# Side-Chain Substitutions in a Minibinder for Acyl Carrier Protein

The target is acyl carrier protein from Strongylidae.

Target sequence: MSGKVLCFWLIWFSQVEVFGPFDPPKQLTFKQVEERVLKAIRAWDRFPADKETLLKLEADFSKDLGFDSLDQVEIMMAVEDEFGFEIPLEDSEKLKTPRDVFKYVCEREDVFE

Starting binder sequence: GKKDDYKVFLEIIKNIFRKLKKKGLPELLDEIREPFSKPLKEFEKNPETAEEFLEFIEEYYEKINKEA

Backbone model:
């Protein structure tokens, strides 16, 4: 290993504040949940690129984005994958917009602002 | 009732999609979206087609199990 590389790393490390011994469980802010919800919806492999500008918190999945029941099931599966919890179909059918999904996740995750 | 049967079918389809994703079989996922979408929409409008849709789902479920 090069001594110059090792010295540079040590100098950089000394300027970083001390991290706690272990990070506590992650706590999400409303902005982080909002970004992750929209990210998860865009991550759906069949998400139409021409509807990217229509994807807003208030956009109705069915009426505004034109997604059918199977599309919405896949979208909710992408949200489940993003946040690591299961959304029962009974609950997911009530989530008509990304804002509805955002509110649902916030209720499940003890979100801080 | 009829609405409960529709939700049961959606749950079965979700489980199939989840299983295909875990197996890394995206080609099969693309193959089933349209074939499932059309009968599901017909069932939503005409619930007496539920038995035909169930038979279709069971046949496909057996197919993906054999490809495991």

All structures and binding effects described here were computed, not measured.

## Mutant 1: L10S/K14Q/R18L

These substitutions lay in binder helix 1. L10 grazed target S69, L70, V73 and L89. K14 lay against target V73 and M77, formed a salt bridge with E80 and hydrogen-bonded to the I87 backbone. R18 touched target M77 and paired with E80 and D81.

The mutant scored far below the parent sequence and could not be placed reliably. Removing positive charges from an acidic patch probably contributed, as may shrinking L10.

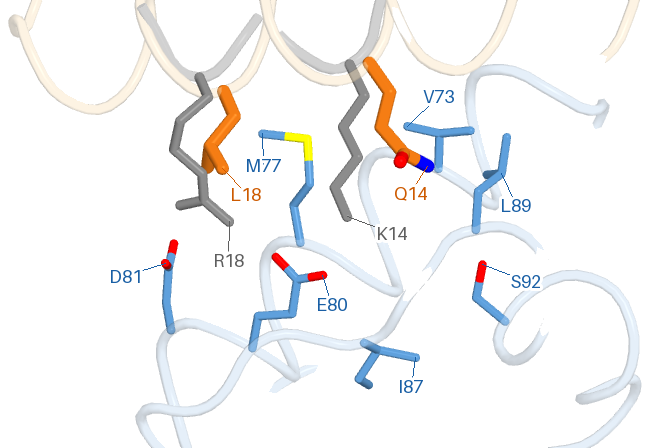
K14Q and R18L overlaid on the parent pose near target M77, E80 and D81, with old side chains gray, new ones orange and target residues blue. In every panel, a dashed line is a polar contact in that particular model; the description keeps to bonds found in a majority of the models.

## Mutant 2: K21F/R33D/K41E

Binder K21, in helix 1, rested on target M77. In helix 2, R33 formed salt bridges with target D45 and E74 while lying against the like-charged R46, and K41 paired with target D68.

The calculation strongly disfavored this combination and found no dependable binding mode. The charge reversals likely set acid against acid, although K21F may share responsibility.

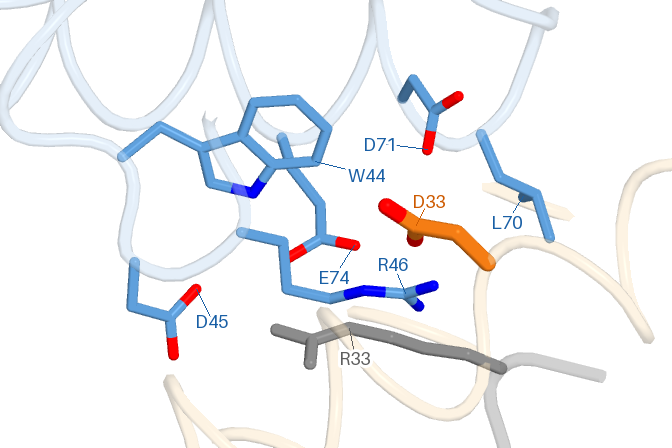
R33D overlaid on the parent pose near target D45, R46, D71 and E74.

## Mutant 3: Y6V/L10A/L29Y

Binder Y6, in helix 1, hydrogen-bonded to target S69, and L10 brushed the surface around target V73 and L89. L29, in helix 2, had no persistent contact.

Binding was predicted to weaken sharply, and the pose became uncertain. Valine cannot make a side-chain hydrogen bond and alanine covers little surface, so either loss could have mattered.

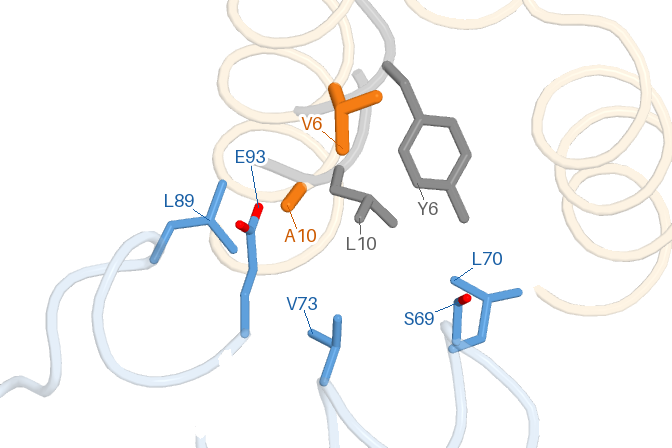
L10A and Y6V with target S69, L70, V73, L89 and E93.

## Mutant 4: K14W

Binder K14 laid its hydrocarbon stem across target V73 and M77, while its charged tip reached E80 and the I87 backbone.

Tryptophan ranked lower, with no trustworthy pose. This lone substitution suggests that a bulky, neutral ring cannot replace lysine's combination of flexibility and charge here.

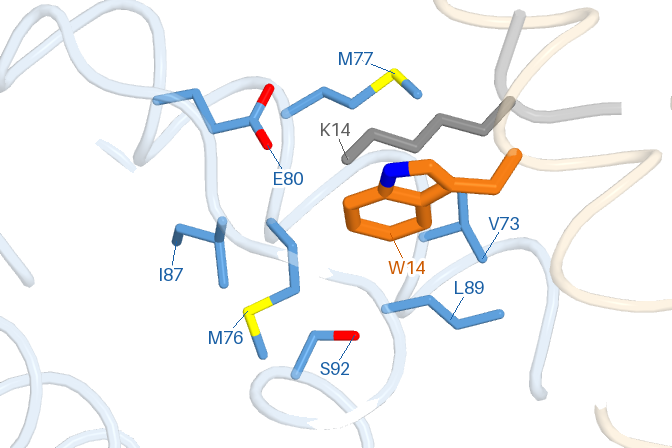
K14W with target V73, M77, E80, I87 and L89.

## Mutant 5: P39Y

Binder P39 sat in helix 2 without lasting target contact.

The substitution was predicted to boost binding and joined the parent sequence. Y39 also stayed clear of the target, so contacts do not explain the gain. Replacing proline, which interrupts helical hydrogen bonding, may have steadied the helix.

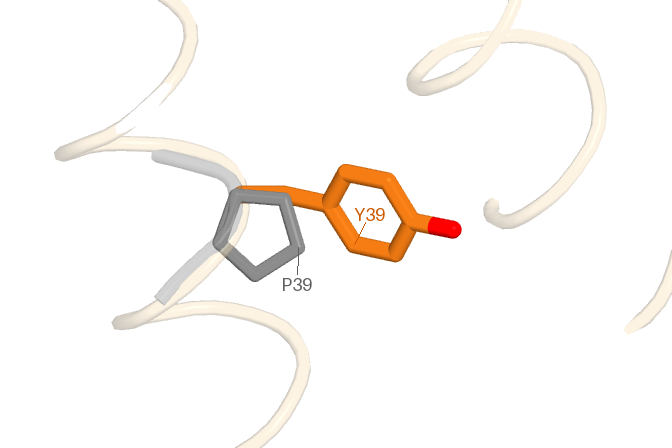
P39Y, with no target residue close enough to be drawn.

## Mutant 6: E11T/L29R/S37M

Binder E11, in helix 1, touched target L89. In helix 2, L29 now skimmed target E74, and S37 hydrogen-bonded to target D68.

This mutant scored above the parent sequence and replaced it. R29 formed salt bridges with target D45 and E74 and lay against R46, M37 covered target D68 and L70, and T11 only grazed L89. Binder R33 traded its pairing with target D45 for D68 and D71. Better charge matching and nonpolar coverage plausibly helped, though no substitution was tested alone.

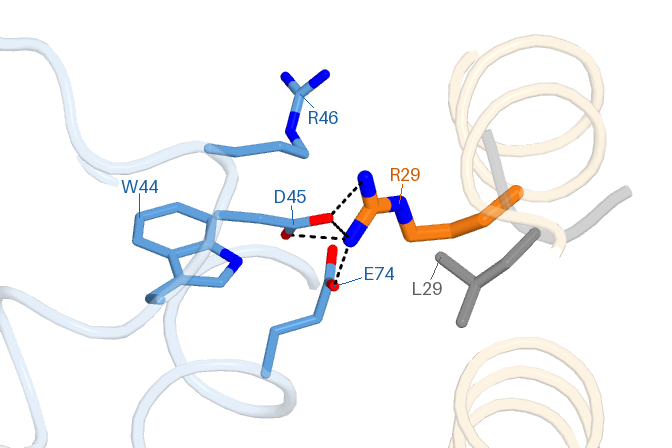
L29R with target W44, D45, R46 and E74.

## Mutant 7: K21M

In the updated parent sequence, binder K21 formed a salt bridge with target D81.

Methionine was predicted to diminish binding greatly, leaving no reliable pose. Because it resembles lysine in length but is neutral, the lost charge is the likely cause.

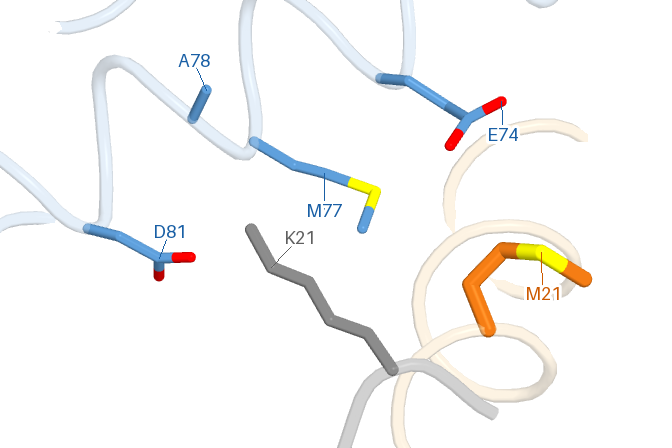
K21M overlaid on the parent pose near target E74, M77, A78 and D81.

## Mutant 8: K3Y/K7I/E27P

Binder K7, in helix 1, paired with target E93. Neither K3 in the same helix nor E27 in helix 2 made a lasting contact.

The combination ranked much lower. Y3 hydrogen-bonded to target E93, I7 lay against L89, E90 and E93, and P27 brushed D45 and E74. However, binder Y6 lost its bond to target S69, and binder R29 lost target D45 and R46. Proline may have disturbed helix 2 near R29.

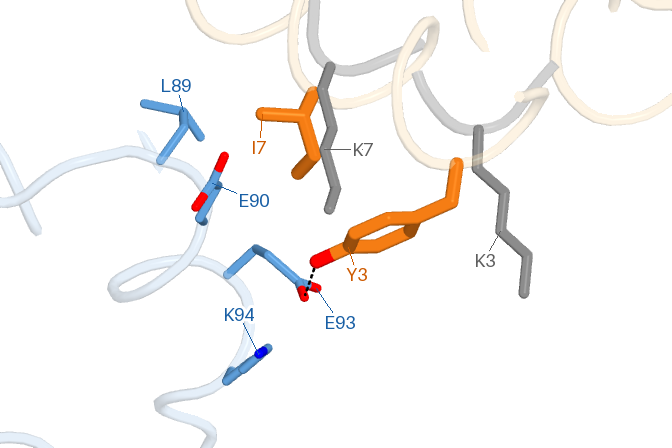
K7I and K3Y with target L89, E90, E93 and K94.

## Mutant 9: K7T/F17I/K21R

Binder K7 and K21 paired with target E93 and D81, respectively. Between them in helix 1, F17 spread across target L70, E74 and M77.

The calculation heavily disfavored the mutant. T7 touched target L89 instead of E93, and I17 no longer reached L70. R21 kept the salt bridge to target D81, but binder R18 lost its own. Reduced nonpolar coverage and lost charge pairs could both have contributed.

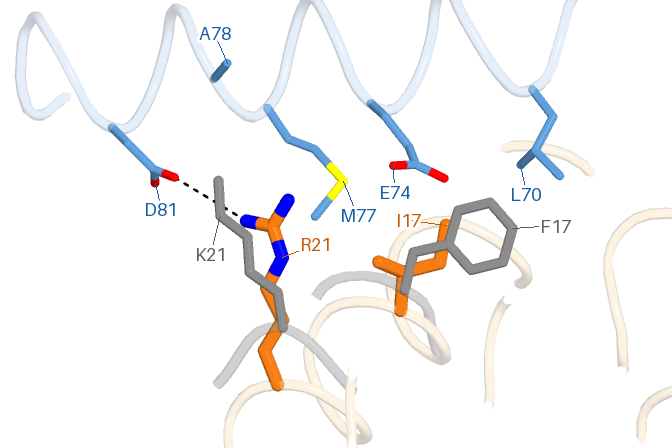
F17I and K21R with target L70, E74, M77 and D81.

## Mutant 10: F17L/F36M/L40G

Binder F17 and, from helix 2, L40 both rested against target L70, which binder F36 touched lightly.

A large drop in binding was predicted. M36 settled against target L70, but L17 retained only M77 and G40 made no stable contact. Smaller side chains probably left this nonpolar patch poorly covered, and glycine may have loosened the helix.

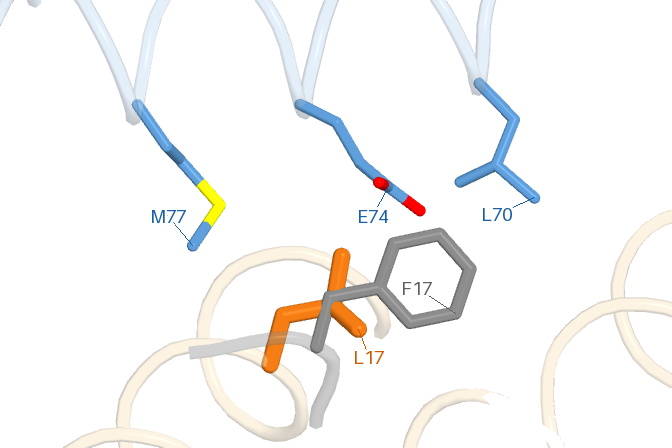
F17L with target L70, E74 and M77.

## Mutant 11: F17L/K21D/F36L

Binder F17 covered target L70, E74 and M77, K21 paired with target D81, and F36 grazed L70.

This set scored far below the parent sequence. L17 kept target E74 and M77 but lost L70, which L36 only brushed. D21 lost the salt bridge and just reached target M77. An acid near target D81 was probably costly, consistent with K21M, though losing the aromatic rings may also have hurt.

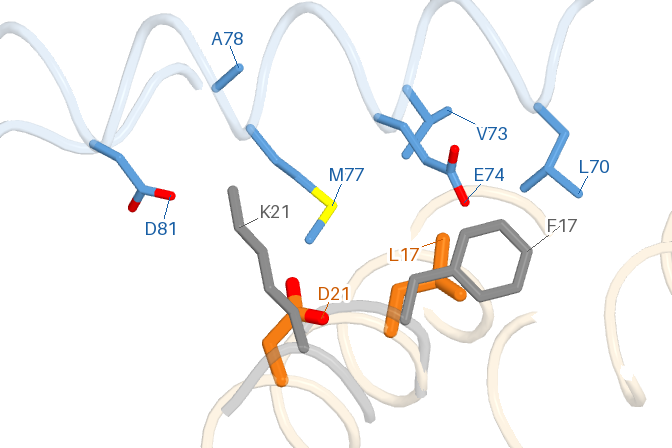
F17L and K21D with target L70, E74, M77 and D81.

## Mutant 12: K7V/K21R/R33N

Binder K7 paired with target E93 and K21 with D81. Binder R33 bridged target D68, D71 and E74 while lying beside R46.

The mutant ranked lower, and its pose shifted. V7 touched target E90, R21 kept D81, and N33 offered just a hydrogen bond to D68. Binder R29 switched from target D45 to D71. Short, neutral asparagine seems a poor match for this acidic cluster, although its effect was not isolated.

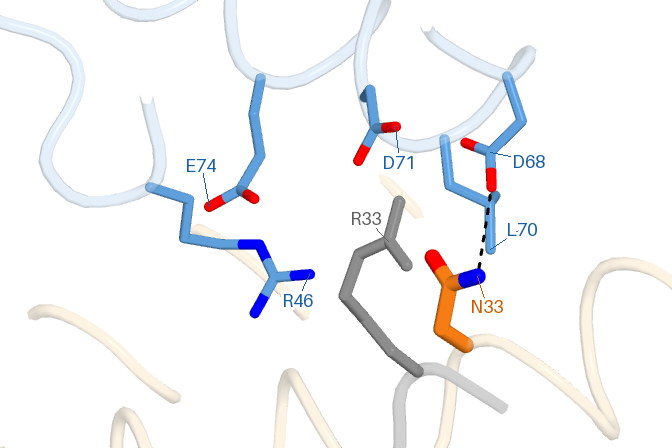
R33N with target R46, D68, L70, D71 and E74.

## Mutant 13: F17L/R18Q/F36L

Binder F17 spanned target L70, E74 and M77, and F36 skimmed L70. Binder R18 lay on target M77 and paired with E80 and D81.

These substitutions were predicted to weaken binding. L36 closed against target L70, but L17 and Q18 each retained only M77. Losing both the ring and the salt bridges likely outweighed that gain.

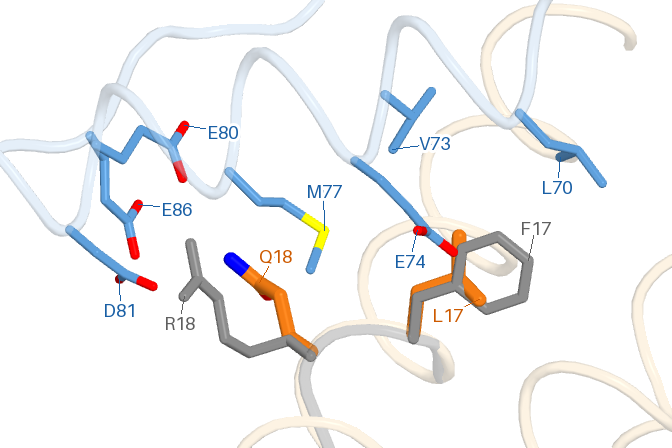
R18Q and F17L with target L70, E74, M77, E80 and D81.

## Mutant 14: K7I/E34P/I57L

Binder K7 paired with target E93, while E34 in helix 2 and I57 in helix 3 had no persistent contacts.

The calculation favored this mutant, which became the parent sequence. I7 lay against target E90 and E93, and binder K3 took over the E93 salt bridge. Binder K14 gained contact with target L89, and binder R33 with L70. P34 and L57 stayed off the interface. K7I had also appeared in mutant 8, so its value may depend on context, such as a nearby lysine to pair with target E93.

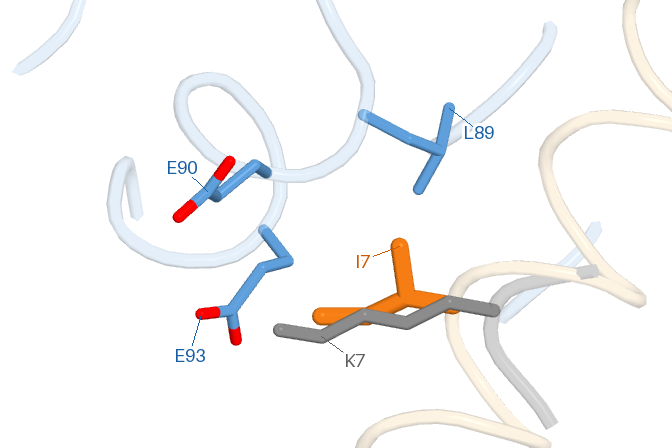
K7I with target L89, E90 and E93.

## Mutant 15: L10V

Binder L10 now sat firmly against target V73 and L89.

Valine scored below leucine. It kept those partners, but the pose moved: the binder's hydrogen bonds from Y6 to target S69 and from K14 to the target I87 backbone disappeared, as did contact between binder I13 and target L70. Leucine's greater reach may set the spacing its neighbors need.

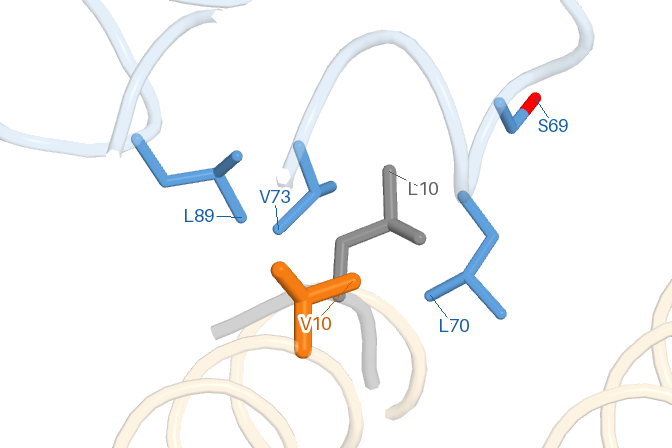
L10V with target S69, L70, V73 and L89.

## Mutant 16: Y6R/V8R/K66R

Binder Y6 hydrogen-bonded to target S69. V8 in helix 1 and K66 in helix 3 lacked lasting contacts.

Binding was predicted to strengthen, and all three substitutions entered the parent sequence. R6 preserved the bond to target S69 and replaced binder K3 as the partner of target E93. R8 and R66 made no stable contacts. Arginine's dual role at position 6 may explain the gain, as may extra positive charge near an acidic target.

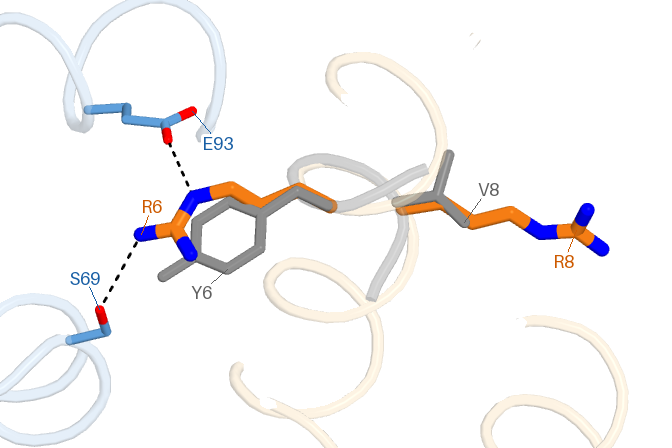
Y6R and V8R with target S69 and E93.

## Mutant 17: L10Y

Binder L10 still rested against target V73 and L89.

Tyrosine was disfavored by the calculation. It kept these contacts and hydrogen-bonded to target S69, but binder R6 lost target S69 and E93, and binder K14 lost target L89. The larger ring apparently displaced useful neighbors.

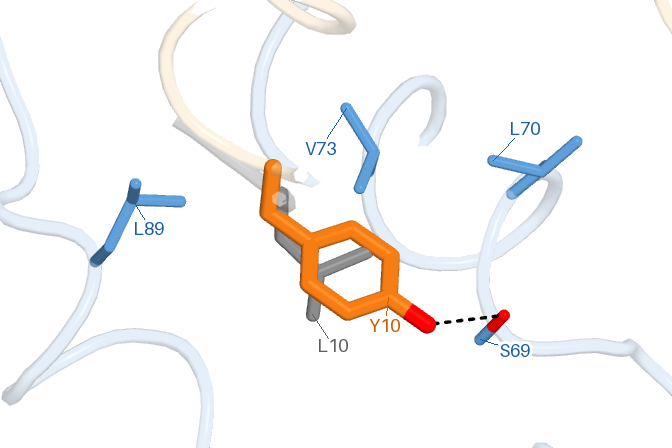
L10Y with target S69, L70, V73 and L89.

## What the target wants from a binder

Mutant 16 was the best design, combining the substitutions of mutants 5, 6, 14 and 16. It ranked far higher than the starting binder, and its interface was predicted with confidence.

Final binder sequence: GKKDDRIRFLTIIKNIFRKLKKKGLPELRDEIRPPFMKYLKEFEKNPETAEEFLEFLEEYYEKINREA

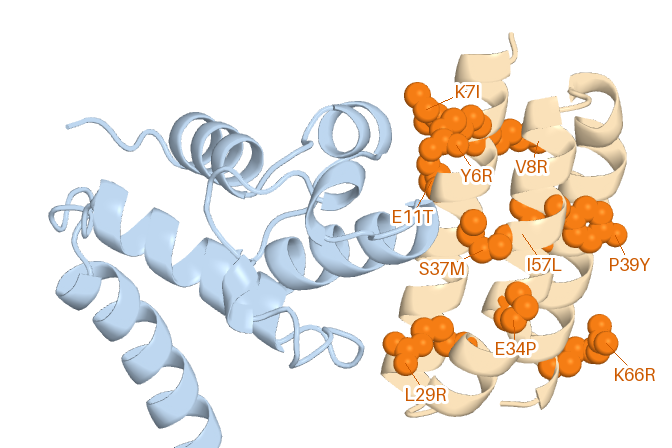
The final complex, with the target pale blue, the binder pale orange and side chains that differ from the start as orange spheres.

The predictions favor a nonpolar center surrounded by long, positively charged side chains. At the center, binder L10, I13, F17 and M37 covered target L70, V73, M77 and L89. Leucine outperformed both smaller and larger residues at position 10. Every mutant lacking F17 ranked lower, although each carried other changes.

Around that center, the calculations favor binder K14, R18 and K21 facing target E80, D81 and E86, with the clearest evidence for the two lysines. They also favor binder R29 and R33 facing target D45, D68, D71 and E74, and binder R6 reaching target S69 and E93, though these were tested only in combinations.

The predictions argue against neutralizing or reversing those charges, shrinking the nonpolar center, or adding bulk that gains a contact at its neighbors' expense.